The target is a PRC-barrel domain-containing protein from Halobacteria, with the sequence: MATTITDDETGKPVVDSDGNQVGVVSSVEHGTAYIDPDPGITEKLMAKLGWGDSDEEDYPLQEARVQAVTDDEIRLRDL

The starting binder is an antibody Fv, its VH and VL chains each numbered sequentially: VH: QVQLVQSGAEVKKPGSSVKVSCKASGGSSSTPFIHWVRQAPGQGLEWIGRINTFSGITNYNQKFKGRATITADKSTSTAYMELSSLRSEDTAVYYCARLVISGGEATYYWGQGTLVTVSS VL: QIQLTQSPSSLSASVGDRVTITCSASSSVVAVYWYQQKPGKAPKAWIYYSSRLQSGVPSRFSGSGSGTDYTLTISSLQPEDFATYYCQQSLETPPTFGGGTKVEIK

Folding the sequences together gives this model.
């Protein structure tokens, strides 16, 4: 299923394959969603997503990690 | 606490328009979308469209394309749905709804509904 | 668009009965939401992500399913459970609802 990231994704929750929230879309730039991580996210999950290098800003979400862009959320593949 | 309060019931003539309001309060964990759904008497639920209140982007059910207009006013935290060229089959209760994710729970909160009656 | 077919459209059951309501999608979806609606009231969120109970929903309710087939089960029907139940998918725009299942007391 084709996954297209548009400005309509701004504000959508991002959830892991089990439905647990990992963050929200803070912005979309050139087809890439940038994610503001959930305050409760573990350091292990941050590292798996490649989000371990910065401690203040939103992080790009690689399209390869996206299972589906639904009407109300972005669901991630199994990590 | 999330609350969606809608404008009051309306009686309209065929061919006219109606604009229903939905004021949102509370919900710092609310997602950006306000959805509009209607329910004709004795019938099921039918999605009309939604607006992303962050971007202003709207999406509509094809059935209502050209007749429904959804807008939002951020300064008053109010969304609107206007339906034009009304017919008797547009008689329904119109609901707004919003998804809130808090503590891992995804909850759609619904407004109380606005009855729109279309009759001559 | 994805059509959701609920079965049965209505049922009549006694207090204490086990009730199962099905929701079949015309193509695979990731999850469904379930709503309870009583006459004259707005729908009320009941089950999210197919199987998770909203806060305050009694444990006699359960949800299950994947792909195209989903169920809502009430293990021991109570008088306050008489309502219409709707499933909803939000994988694709437009989101769509099942036609509803009305649960009545026998």
């Amino acid at each position: 299923m084709a996954t297209t990231i548009t400005d309509d994704e701004t504000g959508k929750p991002v959830v892991d394959s089990d439905g647990n929230q990992v963050g929200v879309v803070s912005s979309v730039e050139h087809g890439t969603a940038y994610i503001d991580p959930d305050p409760g996210i573990t350091e292990k999950l941050m590292a798996k997503l490649g989000w371990g290098d910065s401690d203040e800003e939103d992080y790009p979400l690689q399209e390869a990690r996206v299972q589906a862009v639904t009407d109300d959320e972005i669901r991630l593949r199994d990590l | 606490q999330v609350q969606l309060v809608q404008s009051g019931a309306e009686v309209k003539k065929p061919g006219s328009s109606v604009k229903v309001s939905c004021k949102a309060s509370g919900g710092s964990s609310s997602t950006p979308f306000i959805h509009w759904v209607r329910q004709a008497p004795g019938q099921g639920l039918e999605w009309i469209g939604r607006i992303n209140t962050f971007s202003g982007i709207t999406n509509y059910n094809q059935k209502f394309k050209g007749r429904a207009t959804i807008t939002a006013d951020k300064s008053t935290s109010t969304a609107y749905m206007e339906l034009s060229s009304l017919r008797s089959e547009d008689t329904a209760v119109y609901y707004c709804a919003r998804l809130v994710i808090s503590g891992g729970e995804a909850t759609y909160y619904w407004g109380q509904g606005t009855l729109v009656t279309v009759s001559s | 668009q994805i059509q959701l077919t609920q079965s049965p459209s209505s049922l009549s059951a006694s207090v204490g009965d086990r009730v199962t309501i099905t929701c079949s999608a015309s193509s695979s979806v990731v999850a469904v939401y379930w709503y309870q609606q009583k006459p004259g009231k707005a729908p009320k969120a009941w089950i999210y992500y197919s199987s998770r109970l909203q806060s305050g929903v009694p444990s006699r309710f359960s949800g299950s399913g994947s792909g195209t087939d989903y169920t809502l089960t009430i293990s021991s029907l109570q008088p306050e459970d008489f309502a219409t139940y709707y499933c909803q998918q939000s994988l694709e725009t437009p989101p769509t609802f099942g036609g509803g299942t009305k649960v009545e007391i026998k």

The site is largely acidic. It joins a stretch running from helical D7 and D8 through T10 to strand residues G11, K12 and P13, a loop around D18, and a loop bearing D71, D72 and E73, followed by R75. At the start, CDR-H1 and CDR-H2 cover the first stretch, CDR-H3 and CDR-L3 meet the D71 loop, and VH R50 bridges target D8 and D71. Every structure and outcome described here is computed, and nothing has been measured. Each round alters the template, meaning the best design so far, and is compared with it.

Round 1 changes S to Y at VH position 55 and Y to N at VH position 108, and the result is far inferior by the score. In the template, VH S55 grazes target D7 and D8, while VH Y108 hydrogen bonds to target D72. The variant cannot be placed reliably. Crowding at 55 and lost reach at 108 are both plausible causes, but they cannot be separated.

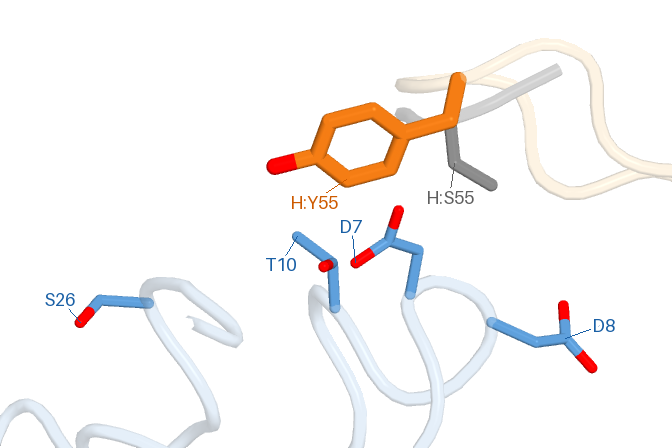
S (gray) to Y (orange) at VH position 55, laid onto the template's pose, with target D7, D8, T10 and S26 in blue. In every panel, a dashed line is a polar contact in that particular model; the description keeps to bonds found in a majority of the models.

Round 2, F to R at VH position 33, is also far inferior. The phenylalanine rests against target K12 and D72, and with arginine no dependable arrangement of the complex emerges. A positive charge may be unwelcome so near the lysine.

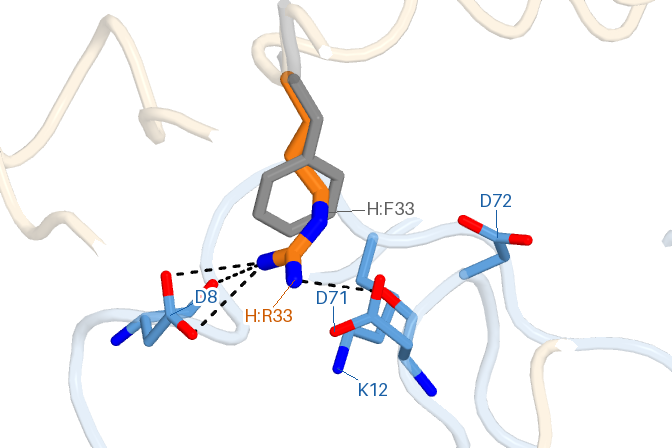
F to R at VH position 33, with target D8, K12, D71 and D72.

In round 3, S to T at VH position 55 proves superior by the score. Where serine only brushes target D7 and D8, threonine packs against target T10. Its added methyl group probably fills a small gap beside CDR-H2 while the hydroxyl is retained. This variant becomes the template.

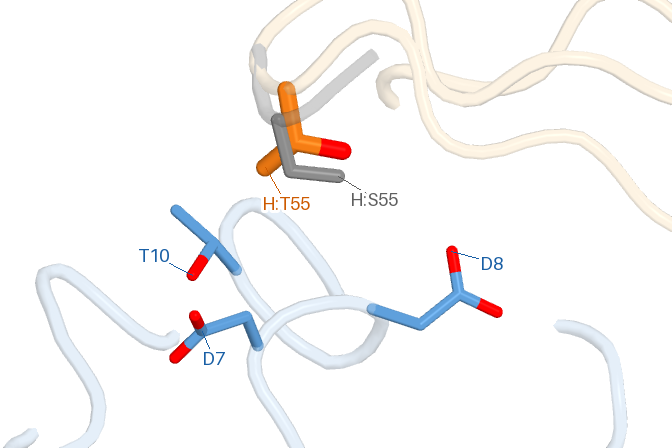
S to T at VH position 55, with target D7, D8 and T10.

Round 4 pairs T to S at VH position 31 with P to L at VL position 95, and scores about level with the template. VH 31 trades packing against target P13 for a hydrogen bond to target D72. Leucine lies against target D71 as proline does, but that aspartate loses its packing with VH R50 and its hydrogen bond with VL T93. Gains and losses appear to cancel, and the template stands.

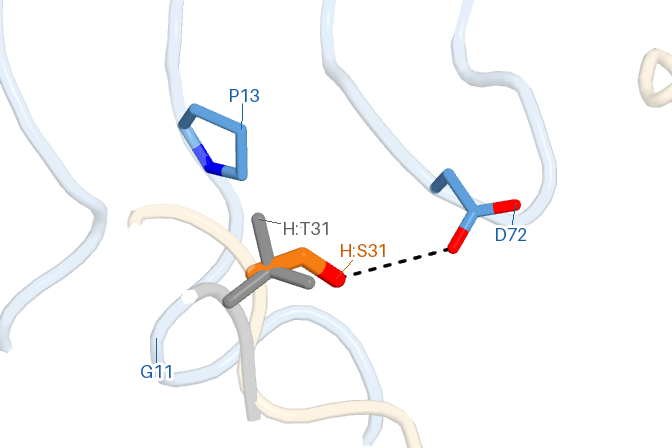
T to S at VH position 31, with target G11, P13 and D72.

The changes of round 5, I to V at VH position 57 and L to I at VH position 99, give a far inferior design. VH I57 normally lies across target D7 and D8, and VH L99 against target D72. Although both changes are conservative, the placement of the binder becomes uncertain. This suggests that side-chain length or branching matters at one or both positions, beyond simple hydrophobicity.

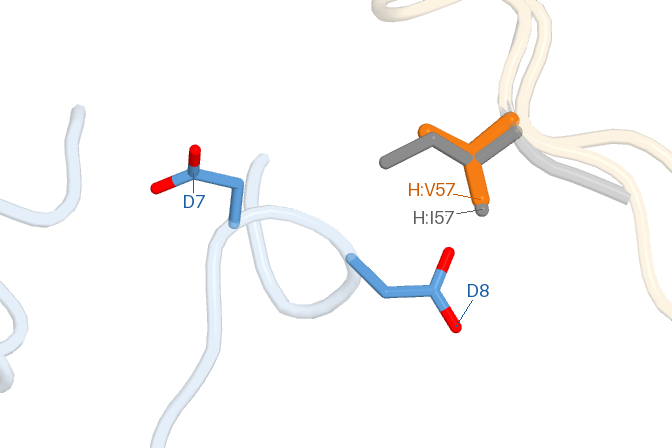
I to V at VH position 57, with target D7 and D8.

Round 6 makes R to K at VH position 50 and Y to H at VH position 108, leaving the score essentially unchanged. Lysine keeps the salt bridge to target D71 and adds a hydrogen bond to its backbone. It gives up the bridge to target D8, but also avoids arginine's close approach to target K12. Histidine loses the tyrosine's hydrogen bond and scarcely reaches target D72. Reduced repulsion and the new bond may offset these losses. Neither change is kept.

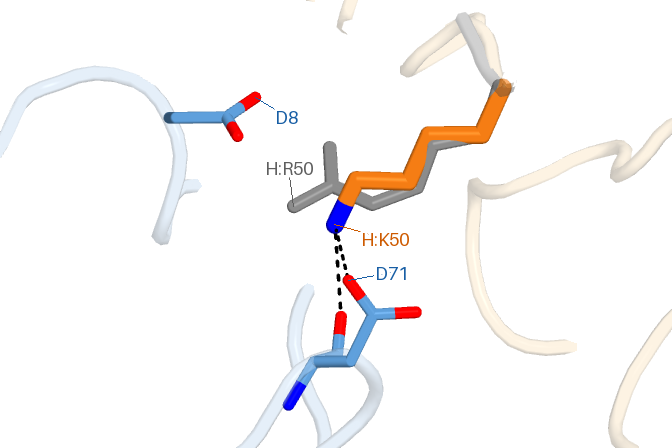
R to K at VH position 50, with target D8 and D71.

With A to D at VL position 31, round 7 is on a par with the template and is not carried forward. The alanine in CDR-L1 has no lasting contact, whereas aspartate forms a salt bridge with target R75. Neighbouring VL V30 stops packing against that arginine, so one interaction seems to replace another.

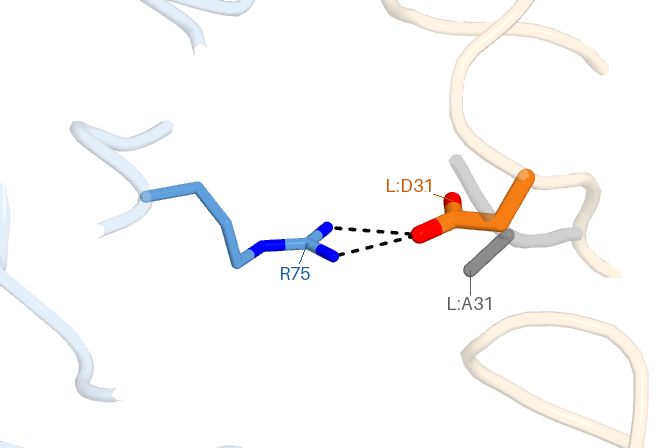
A to D at VL position 31, with target R75.

Round 8 combines P to Y at VH position 32 with R to Y at VL position 52, and is far inferior by the score. The proline sits against target G11, and the arginine packs against target D18 and hydrogen bonds to its backbone. No trustworthy pose remains. A large ring may not fit so close to the glycine, though loss of the arginine could equally be responsible.

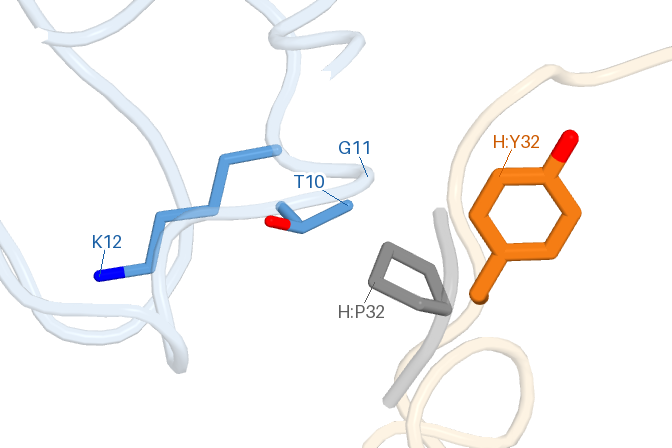
P to Y at VH position 32, with target T10, G11 and K12.

In round 9, F to K at VH position 33 and F to N at VH position 54 together rank far below the template. The rings they replace cover target K12 and G11, respectively, and the variant has no well-defined placement. The result fits an intolerance of positive charge at 33, although the polar residue at 54 may contribute.

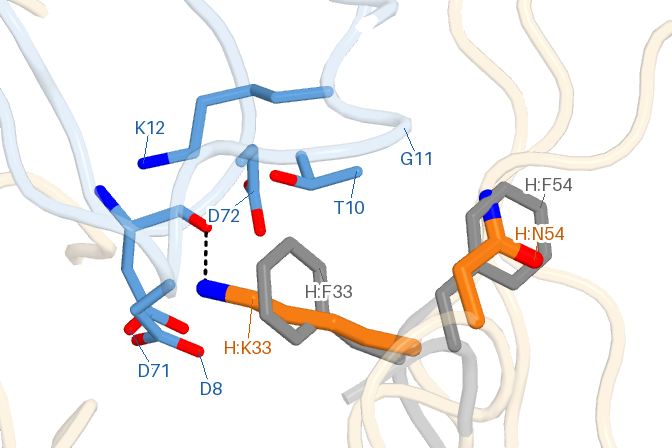
F to K at VH position 33 and F to N at VH position 54, with target D8, T10, G11, K12, D71 and D72.

Round 10 applies F to R at VH position 33 to the template now carrying VH T55, and is again far inferior. This time the contacts can be read. Arginine forms salt bridges with target D8 and D71 and hydrogen bonds to their backbones, but places its charge beside target K12, where phenylalanine packs. VH F54 also loses its contact with target G11. Repulsion, lost packing and the cost of stripping water from a charged group plausibly outweigh the new bonds.

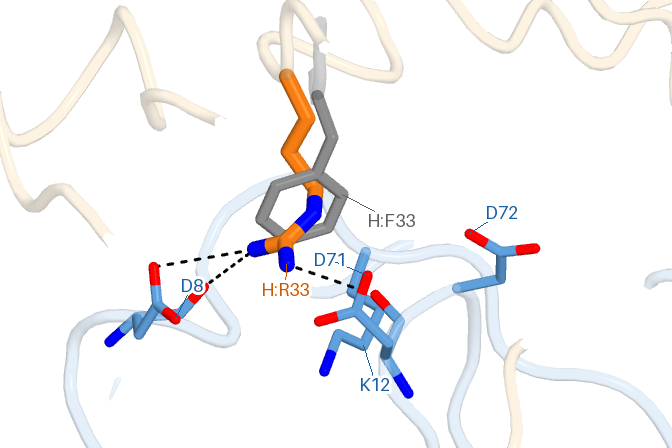
F to R at VH position 33, among target D8, K12, D71 and D72.

F to I at VH position 33, in round 11, is neither superior nor inferior by the score. Isoleucine only skims target K12, D71 and D72. VH H35 gains packing with target D72, while VH T55 loses its packing with target T10, VL Y49 its packing with target E73, and VL S90 its backbone hydrogen bond to target D71. The template is retained, but a neutral side chain is evidently tolerated here far better than arginine.

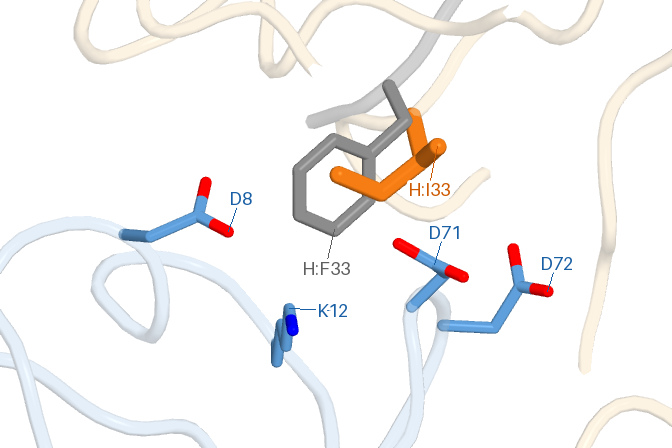
F to I at VH position 33, with target D8, K12, D71 and D72.

Round 12 couples F to I at VH position 33 with F to V at VH position 54, and the pair is superior. Both new residues touch the target only lightly, valine near T10 and G11. New packing joins VH P32 to target K12, VH H35 to target D72 and VL V30 to target Q67, while VL Y49, S90 and P95 lose contacts with the D71 loop. Since isoleucine alone makes little difference, valine supplies the gain in this setting. The smaller residue may let nearby loops settle, though the contacts give no clear explanation. Both changes enter the template.

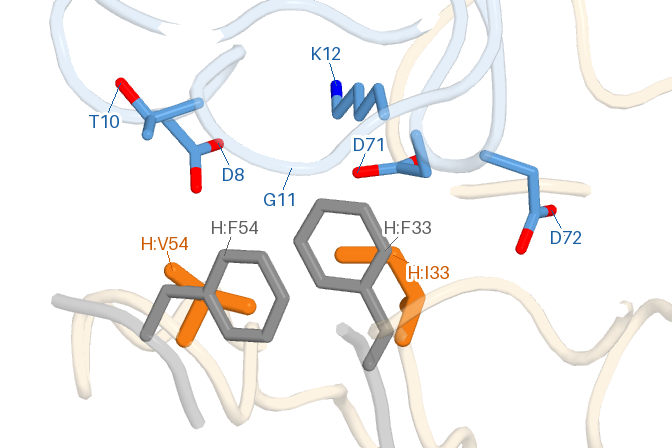
F to I at VH position 33 and F to V at VH position 54, with target D8, T10, G11, K12, D71 and D72.

Round 13 brings together A to D at VL position 31 and P to L at VL position 95, and is superior by the score. Aspartate adds a salt bridge to target R75, and leucine packs against target D71, which proline now hardly reaches. VH I101 gains target V15, and the VL Y49 packing and VL S90 backbone bond return. Against this, the recent packing by VH H35 and VL V30 is lost, as is the VL T93 hydrogen bond to target D71. Both changes appeared earlier without benefit, so their value may depend on each other or on the altered VH loops. Both are kept.

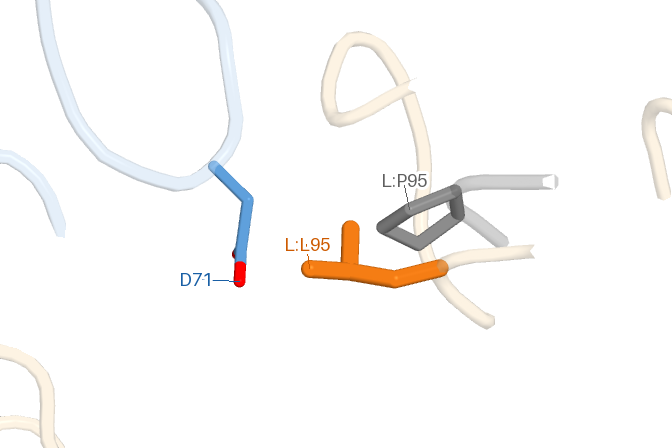
P to L at VL position 95, with target D71.

In round 14, T to D at VH position 55 is inferior and is set aside. Packing against target T10 gives way to a carboxylate close to target D8. VH I57 loses its contact with target D7, although VH H35 regains packing with target D72. Repulsion from the acidic helix, together with loss of the methyl group, is the likely cost.

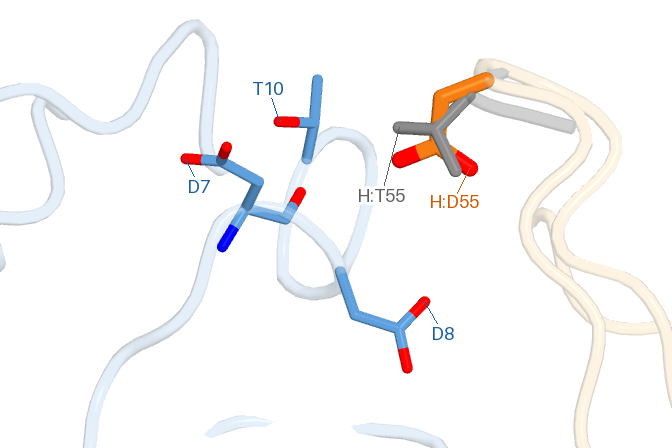
T to D at VH position 55, with target D7, D8 and T10.

Round 15 introduces T to S at VH position 31 and I to Y at VH position 33, yielding a superior design and a new template. Serine gives up the contact with target P13 and makes no steady replacement. Tyrosine restores ring packing against target K12 and hydrogen bonds to the backbone of target D8. Target D72 gains hydrogen bonds from VL Y33 and S90 while losing that from VH H35. VL V30 meets target T70, and VH R50 no longer lies close to target K12. Tyrosine, polar yet uncharged, is the likelier contributor, but it is not tested alone.

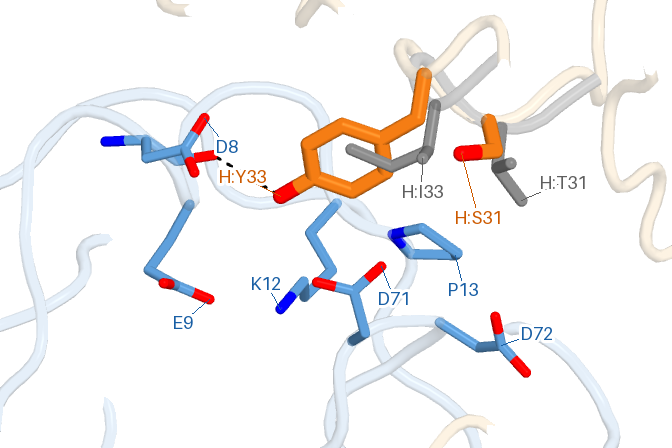
I to Y at VH position 33 and T to S at VH position 31, with target D8, E9, K12, P13, D71 and D72.

Round 16, G to N at VH position 103 with Y to F at VL position 33, is comparable to the template, and neither change is adopted. Asparagine, like glycine, merely grazes target N20. Phenylalanine loses the hydrogen bond and most of the packing with target D72. That aspartate's other partners may make the loss tolerable.

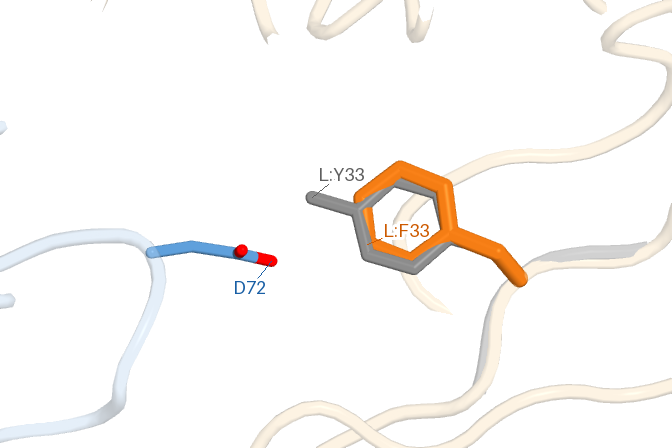
Y to F at VL position 33, with target D72.

The best design overall is that of round 15, which is far superior to the start by the score and has a confidently predicted interface. It differs from the start in carrying VH S31, Y33, V54 and T55, with VL D31 and L95: VH: QVQLVQSGAEVKKPGSSVKVSCKASGGSSSSPYIHWVRQAPGQGLEWIGRINTVTGITNYNQKFKGRATITADKSTSTAYMELSSLRSEDTAVYYCARLVISGGEATYYWGQGTLVTVSS VL: QIQLTQSPSSLSASVGDRVTITCSASSSVVDVYWYQQKPGKAPKAWIYYSSRLQSGVPSRFSGSGSGTDYTLTISSLQPEDFATYYCQQSLETPLTFGGGTKVEIK

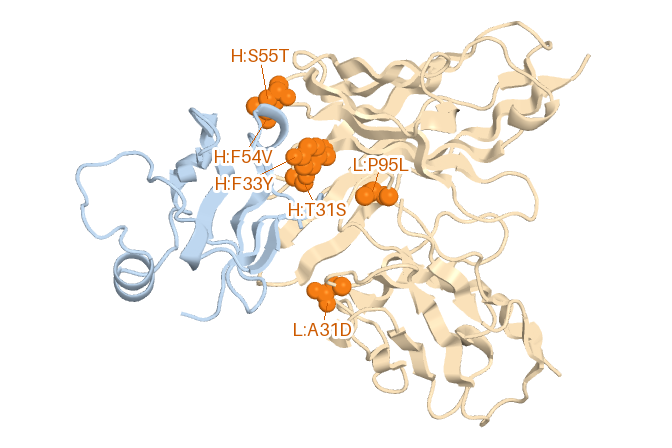
The final complex, with the target in pale blue, the binder in pale orange and side chains that differ from the start as orange spheres.

Against this target, the predictions favor a binder that surrounds the D71 and D72 loop with packing and neutral hydrogen-bonding groups. VH L99 and VL L95 supply packing, VH Y108 and VL Y33 supply hydroxyls, and VL S90 and L91 pair with the loop's backbone, although the tyrosine hydrogen bonds each appear dispensable. Charges suit particular places: a basic residue at VH 50 facing target D71 and, in the later templates, aspartate at VL 31 facing target R75.

Along target D7 to P13, the favored arrangement has an uncharged residue at VH 33, with tyrosine in the best design, and compact valine and threonine at VH 54 and 55. VH N52 holds the target backbone there, and VH I101 covers target P13 and V15. VH P32, I57 and L99 and VL R52 are prudently retained, although the evidence for each comes from paired changes. The predictions disfavor acid at VH 55, possibly bulk at VH 32 and 55, and above all positive charge at VH 33, which lies beside target K12 despite the acidity of the surrounding surface.